Client: The target is a bacterial addiction module antidote protein of the HigA family: MKMYNPPHPGEVLQELYLQPLGLTVTETADALGVSHQILSAIIEGCYSITPDIAMRLSKAFSTNPTVWLGMEQDYDLWQVKQRLDLSEVRVLRDSESEFMASF

The starting antibody Fv, numbered sequentially along its heavy (HC) and light (LC) chains, is: VH: QVQLQQSGPRLVRPSQTLSLTCAISGDSISSLFVAWSWIRQSPSRGLEWLGRTYFISQWINDYAVSVKSRITVNPDTSRNQFTLQLNSVTPEDTALYYCARLDILYGFFDIWGQGTLVTVSS VL: QSALTQPASVSGSPGQSITISCTGTSSDMGGKYRVSWYQQHPDKAPKVLLYEVSERPSGVSSRFSGSKSGNTASLTISGLQAEDQADYHCSSGRLSSSGVFGGGTKLTVL

Consultant: Every structure and change in binding here is predicted, not measured.

Client: Does the first round, HC I56L with LC E55V, weaken or strengthen binding?

Consultant: It weakens predicted binding. HC Leu56 keeps target Tyr17 and adds Leu16, while LC Val55 lies against target Tyr4 as the glutamate does. These contacts don't explain the loss.

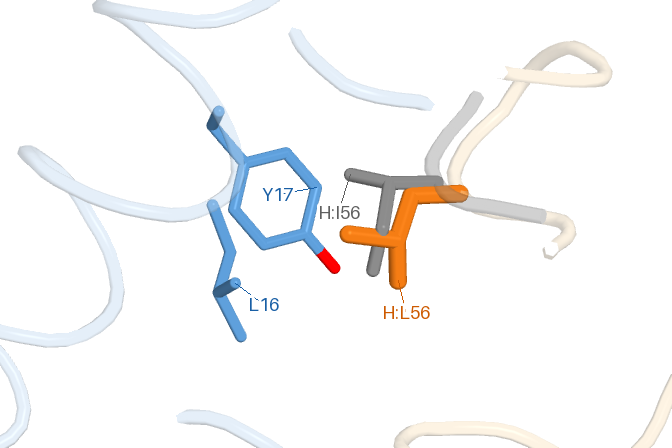
HC I56L by target Leu16 and Tyr17, with the old side chain gray, the new orange and target residues blue. In every panel, a dashed line is a polar contact in that particular model; some don't hold up in repeat predictions, and the text doesn't count them.

Client: Do HC I56K and LC S96N raise, lower or preserve binding?

Consultant: They lower predicted binding sharply, leaving no reliable pose. In the parent, HC Ile56 touches target Tyr17 and LC Ser96 hydrogen-bonds to target Glu15. Added charge or bulk may disturb these contacts.

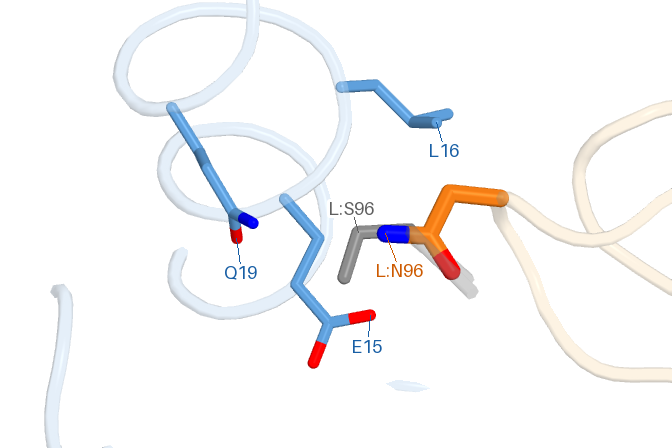
LC S96N by target Glu15, Leu16 and Gln19.

Client: Do HC F33P and LC R34N make the binder less effective?

Consultant: Yes, far less, as modelled. HC Phe33 covers target Val12, Leu16, Val67 and Met71, a hydrophobic patch that proline abandons. LC Asn34 loses arginine's hydrogen bond to the target's Asn5 backbone, and the binder shifts position.

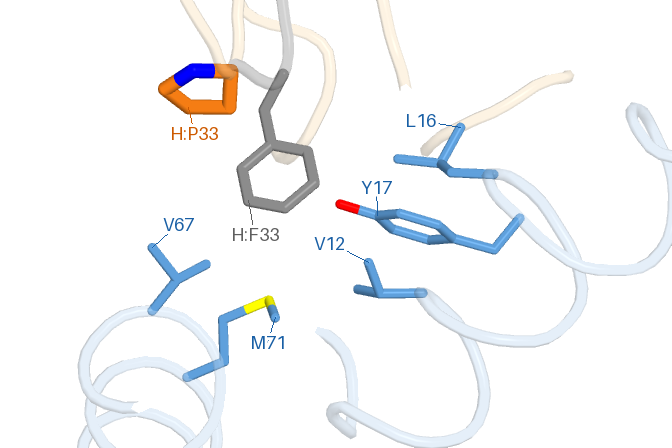
HC F33P by target Val12, Leu16, Tyr17, Val67 and Met71.

Client: Would HC L105T with LC Y51F help or hurt?

Consultant: Hurt badly, the prediction says, with no dependable placement. The parent's HC Leu105 rests on target Pro7 and Val12, while LC Tyr51 has no stable contact. Threonine may be too short and polar, though neither edit is tested alone.

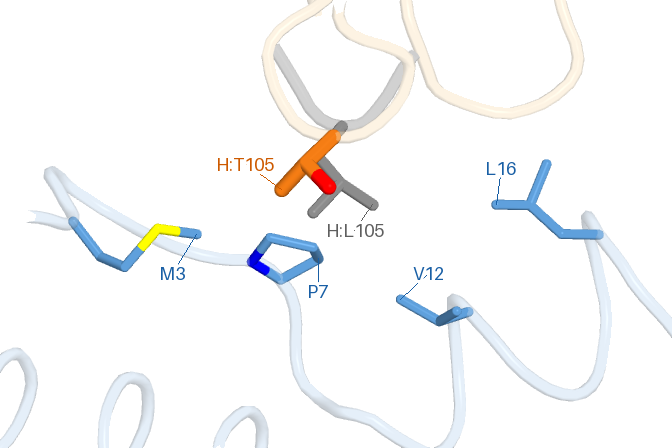
HC L105T by target Met3, Pro7, Val12 and Leu16.

Client: Is binding weaker or stronger with HC I60Y and LC R34Y?

Consultant: Weaker, as computed. HC Tyr60 still meets target Pro20, and LC Tyr34 keeps the bond to target Asn5. The cost may lie elsewhere: HC Gln58 leaves target Leu21, and LC Arg94 loses its salt bridge to target Glu15.

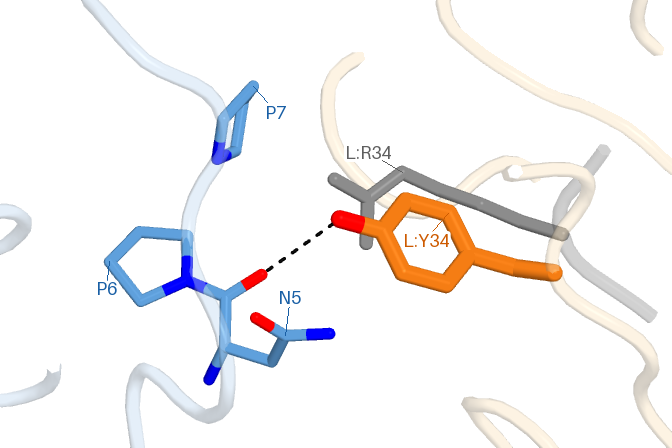
LC R34Y by target Asn5, Pro6 and Pro7.

Client: Does binding rise, fall or hold with LC E55R and LC L95H?

Consultant: Predicted binding falls steeply. LC Arg55 stays on target Tyr4. LC His95 gains hydrogen bonds to target Glu11 and Glu15 but loses leucine's contact with Val12, while LC Arg34 and Ser96 lose hydrogen bonds. Perhaps histidine suits this partly hydrophobic spot poorly.

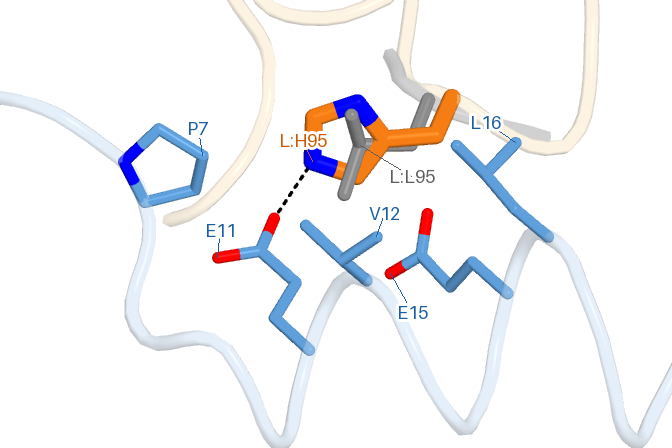
LC L95H by target Pro7, Glu11, Val12, Glu15 and Leu16.

Client: Do HC A35G and LC E55Q render the binder less effective?

Consultant: No, it is predicted to be more effective, and this becomes the parent. HC position 35 makes no lasting contact either way, LC Gln55 keeps target Tyr4, and LC Arg94 loses its salt bridge to target Glu11. The contacts leave the gain unexplained.

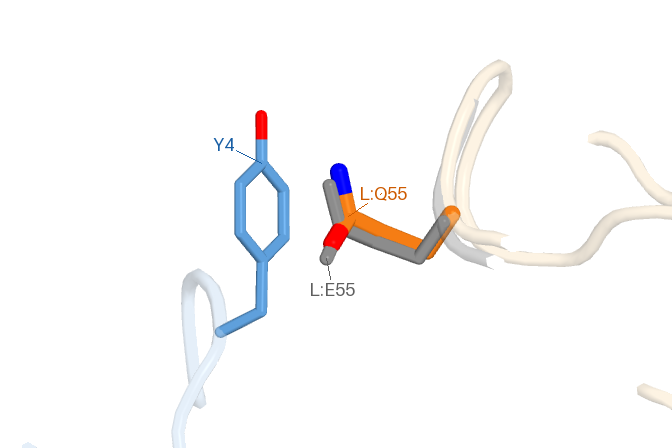
LC E55Q by target Tyr4.

Client: Would LC R94S with LC L95G help or hurt this new parent?

Consultant: Hurt greatly in the prediction, which finds no trustworthy pose. The edits remove the charge pairing with target Glu15 and the side chain spanning target Glu11, Val12, Glu15 and Leu16, which together probably form an anchor.

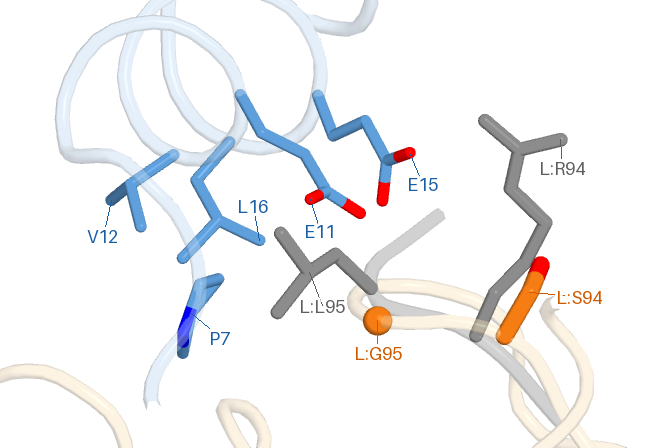
LC L95G and R94S by target Pro7, Glu11, Val12, Glu15 and Leu16.

Client: Do HC Y54L and LC S96Y raise, lower or preserve binding?

Consultant: They lower modelled binding a great deal. HC Leu54 loses tyrosine's contact with target Leu16. LC Tyr96 spreads over target Glu15, Gln19 and Pro20 but forfeits serine's hydrogen bonds to Glu15. The extra packing apparently cannot compensate.

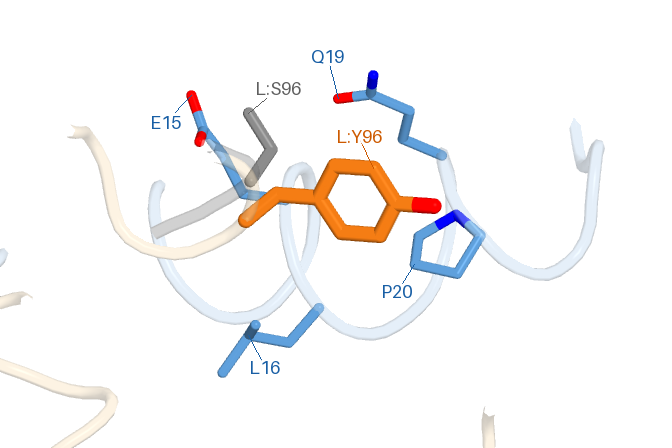
LC S96Y by target Glu15, Leu16, Gln19 and Pro20.

Client: Is the binder less effective with HC L105I and LC R34L?

Consultant: Yes, by prediction. HC Ile105 keeps target Pro7 and trades Met1 for Val12. LC Leu34, whose side chain cannot hydrogen-bond, loses target Asn5, and HC Tyr106 lets go of target Tyr4. The lost backbone bonds may be the cost.

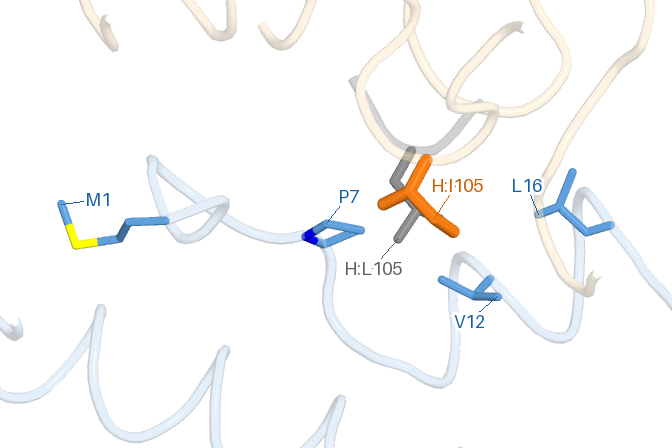
HC L105I by target Met1, Pro7, Val12 and Leu16.

Client: Would LC L95M with LC S98P help or hurt?

Consultant: Help, as modelled, and both join the parent. LC Met95 keeps leucine's contacts and adds target Pro7, while LC Lys32 picks up target Glu11. LC Pro98, like the serine, has no persistent contact. Methionine's reach or a stiffer loop could be responsible.

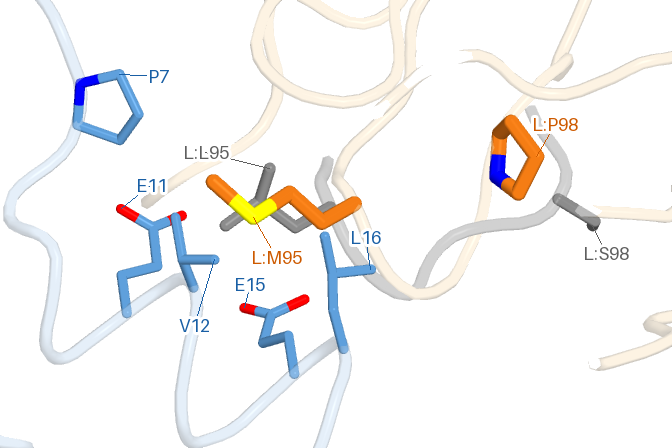
LC L95M and S98P by target Pro7, Glu11, Val12, Glu15 and Leu16.

Client: Do HC I60L and LC E52M weaken or strengthen binding?

Consultant: They weaken computed binding. HC Leu60 only grazes target Pro20, where isoleucine sits snugly. LC Met52 retains target Tyr4 but lacks glutamate's hydrogen bond to Asn5. Either loss could matter.

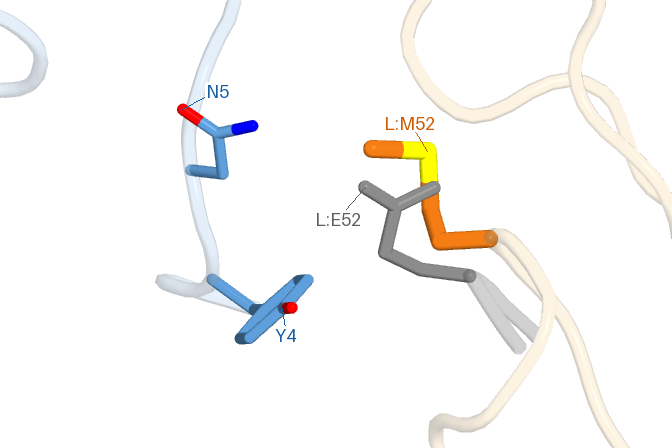
LC E52M by target Tyr4 and Asn5.

Client: Does the round with HC Y106V and LC R94P raise, lower or preserve binding?

Consultant: It lowers expected binding severely. HC Tyr106 hydrogen-bonds to the target backbone at Lys2 and Tyr4, whereas valine merely touches Met3. LC Pro94 gives up the salt bridge to target Glu15, so both loops lose polar attachments.

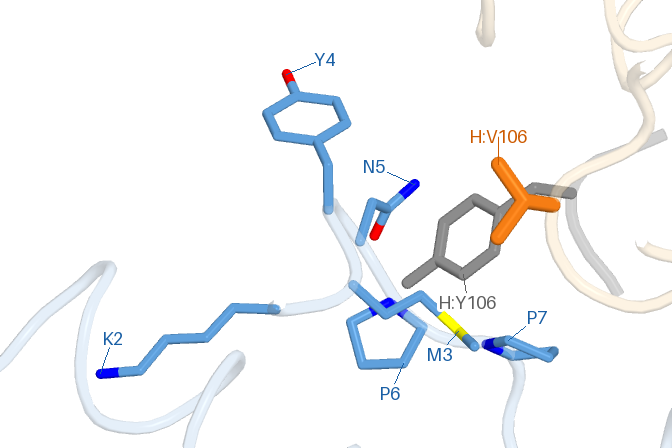
HC Y106V by target Lys2, Met3, Tyr4, Asn5, Pro6 and Pro7.

Client: Do HC S57D and HC I104Q make the binder less effective?

Consultant: No, predicted binding improves, and both carry forward. HC Asp57 leans on target Phe61 instead of hydrogen-bonding to its backbone, and HC Gln104 keeps target Leu16. HC Phe33 loses target Leu16 and HC Tyr106 its bond to target Lys2, so the contacts offer no clear reason.

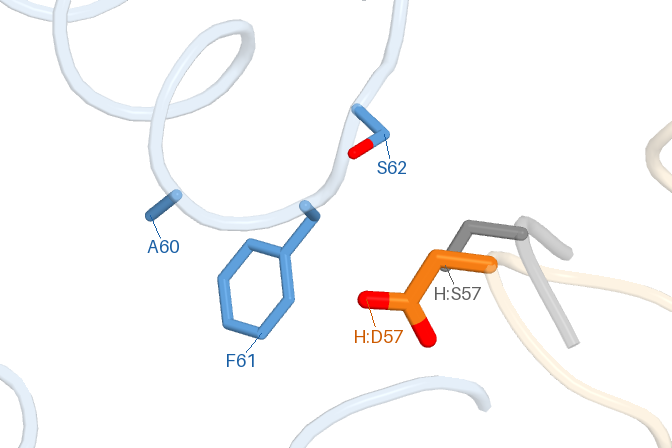
HC S57D by target Ala60, Phe61 and Ser62.

Client: Would HC Y54D with LC Q55L help or hurt?

Consultant: They are predicted to hurt badly. HC Asp54 loses target Leu16, plausibly because a short, charged group cannot replace a ring against leucine. LC Leu55 keeps target Tyr4, but LC Glu52 slips off that residue and LC Arg34 loses its bond to target Asn5.

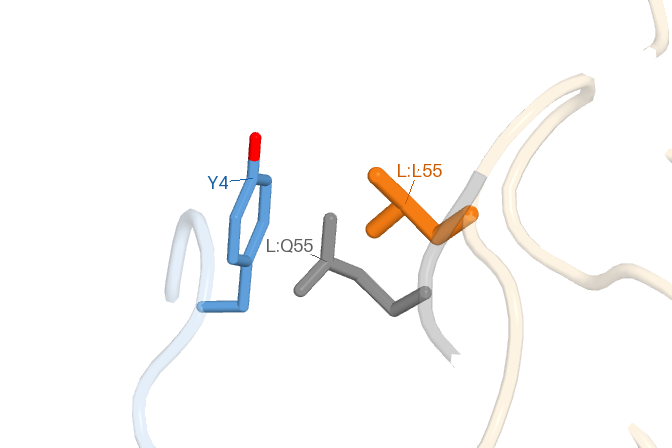
LC Q55L by target Tyr4.

Client: Is binding weaker or stronger with HC D57T and LC R34Y?

Consultant: Weaker, the prediction says. HC Thr57 remains against target Phe61, but LC Tyr34 loses the bond to target Asn5 and only brushes Pro7 and Glu11. That makes the LC edit the likelier cause.

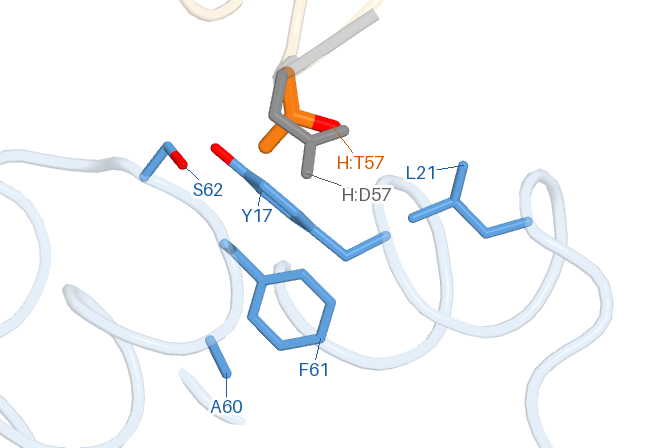
HC D57T by target Tyr17, Leu21, Ala60, Phe61 and Ser62.

Client: Do HC Y54I and LC S54I raise, lower or preserve binding?

Consultant: They lower predicted binding sharply. LC position 54 only skims target Tyr4 either way. HC Ile54 loses target Leu16, as leucine and aspartate do, suggesting that tyrosine's reach matters more than hydrophobicity alone.

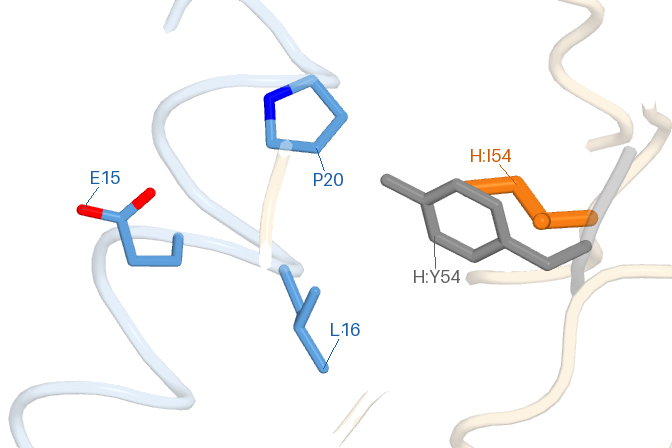
HC Y54I by target Glu15, Leu16 and Pro20.

Client: Which design is best overall?

Consultant: The one carrying HC A35G, S57D and I104Q with LC E55Q, L95M and S98P. It has a confidently modelled interface and is predicted to bind far better than the start: VH: QVQLQQSGPRLVRPSQTLSLTCAISGDSISSLFVGWSWIRQSPSRGLEWLGRTYFIDQWINDYAVSVKSRITVNPDTSRNQFTLQLNSVTPEDTALYYCARLDQLYGFFDIWGQGTLVTVSS VL: QSALTQPASVSGSPGQSITISCTGTSSDMGGKYRVSWYQQHPDKAPKVLLYEVSQRPSGVSSRFSGSKSGNTASLTISGLQAEDQADYHCSSGRMSSPGVFGGGTKLTVL

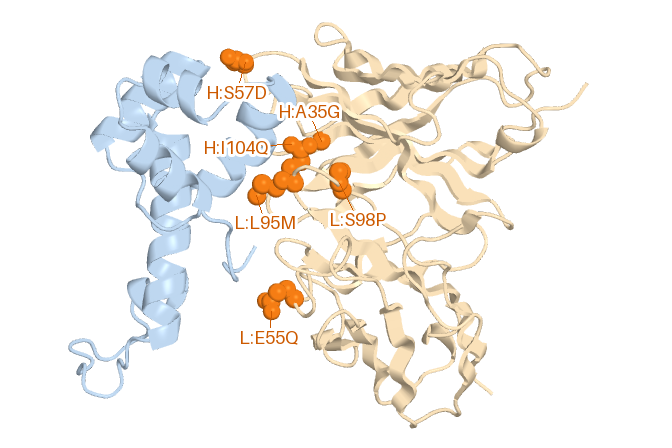
The whole final complex, target pale blue and binder pale orange, with side chains that differ from the start as orange spheres.

Client: What does this target want from a binder?

Consultant: The predictions favor hydrophobic cover for its nonpolar surface. That means aromatic rings at HC 33, against target Val12, Val67 and Met71, and at HC 54, against target Leu16. It also means HC Leu105 on target Pro7, HC Ile56 and Ile60 around target Tyr17 and Pro20, and flexible LC Met95 reaching from target Pro7 to Leu16.

Around these they favor specific polar partners: HC Tyr106 and LC Arg34 for the target backbone at Tyr4 and Asn5, LC Glu52 for target Asn5, and positive LC Arg94 with small LC Ser96 for target Glu15. LC Gln55, HC Asp57 and HC Gln104 accompany gains for unclear reasons.

Edits always come in pairs, so each single preference is an inference. Still, the predictions argue against removing those rings, shortening the hydrophobic anchors, replacing either LC arginine, or trading the hydrogen bonds to target Glu15 for bulk.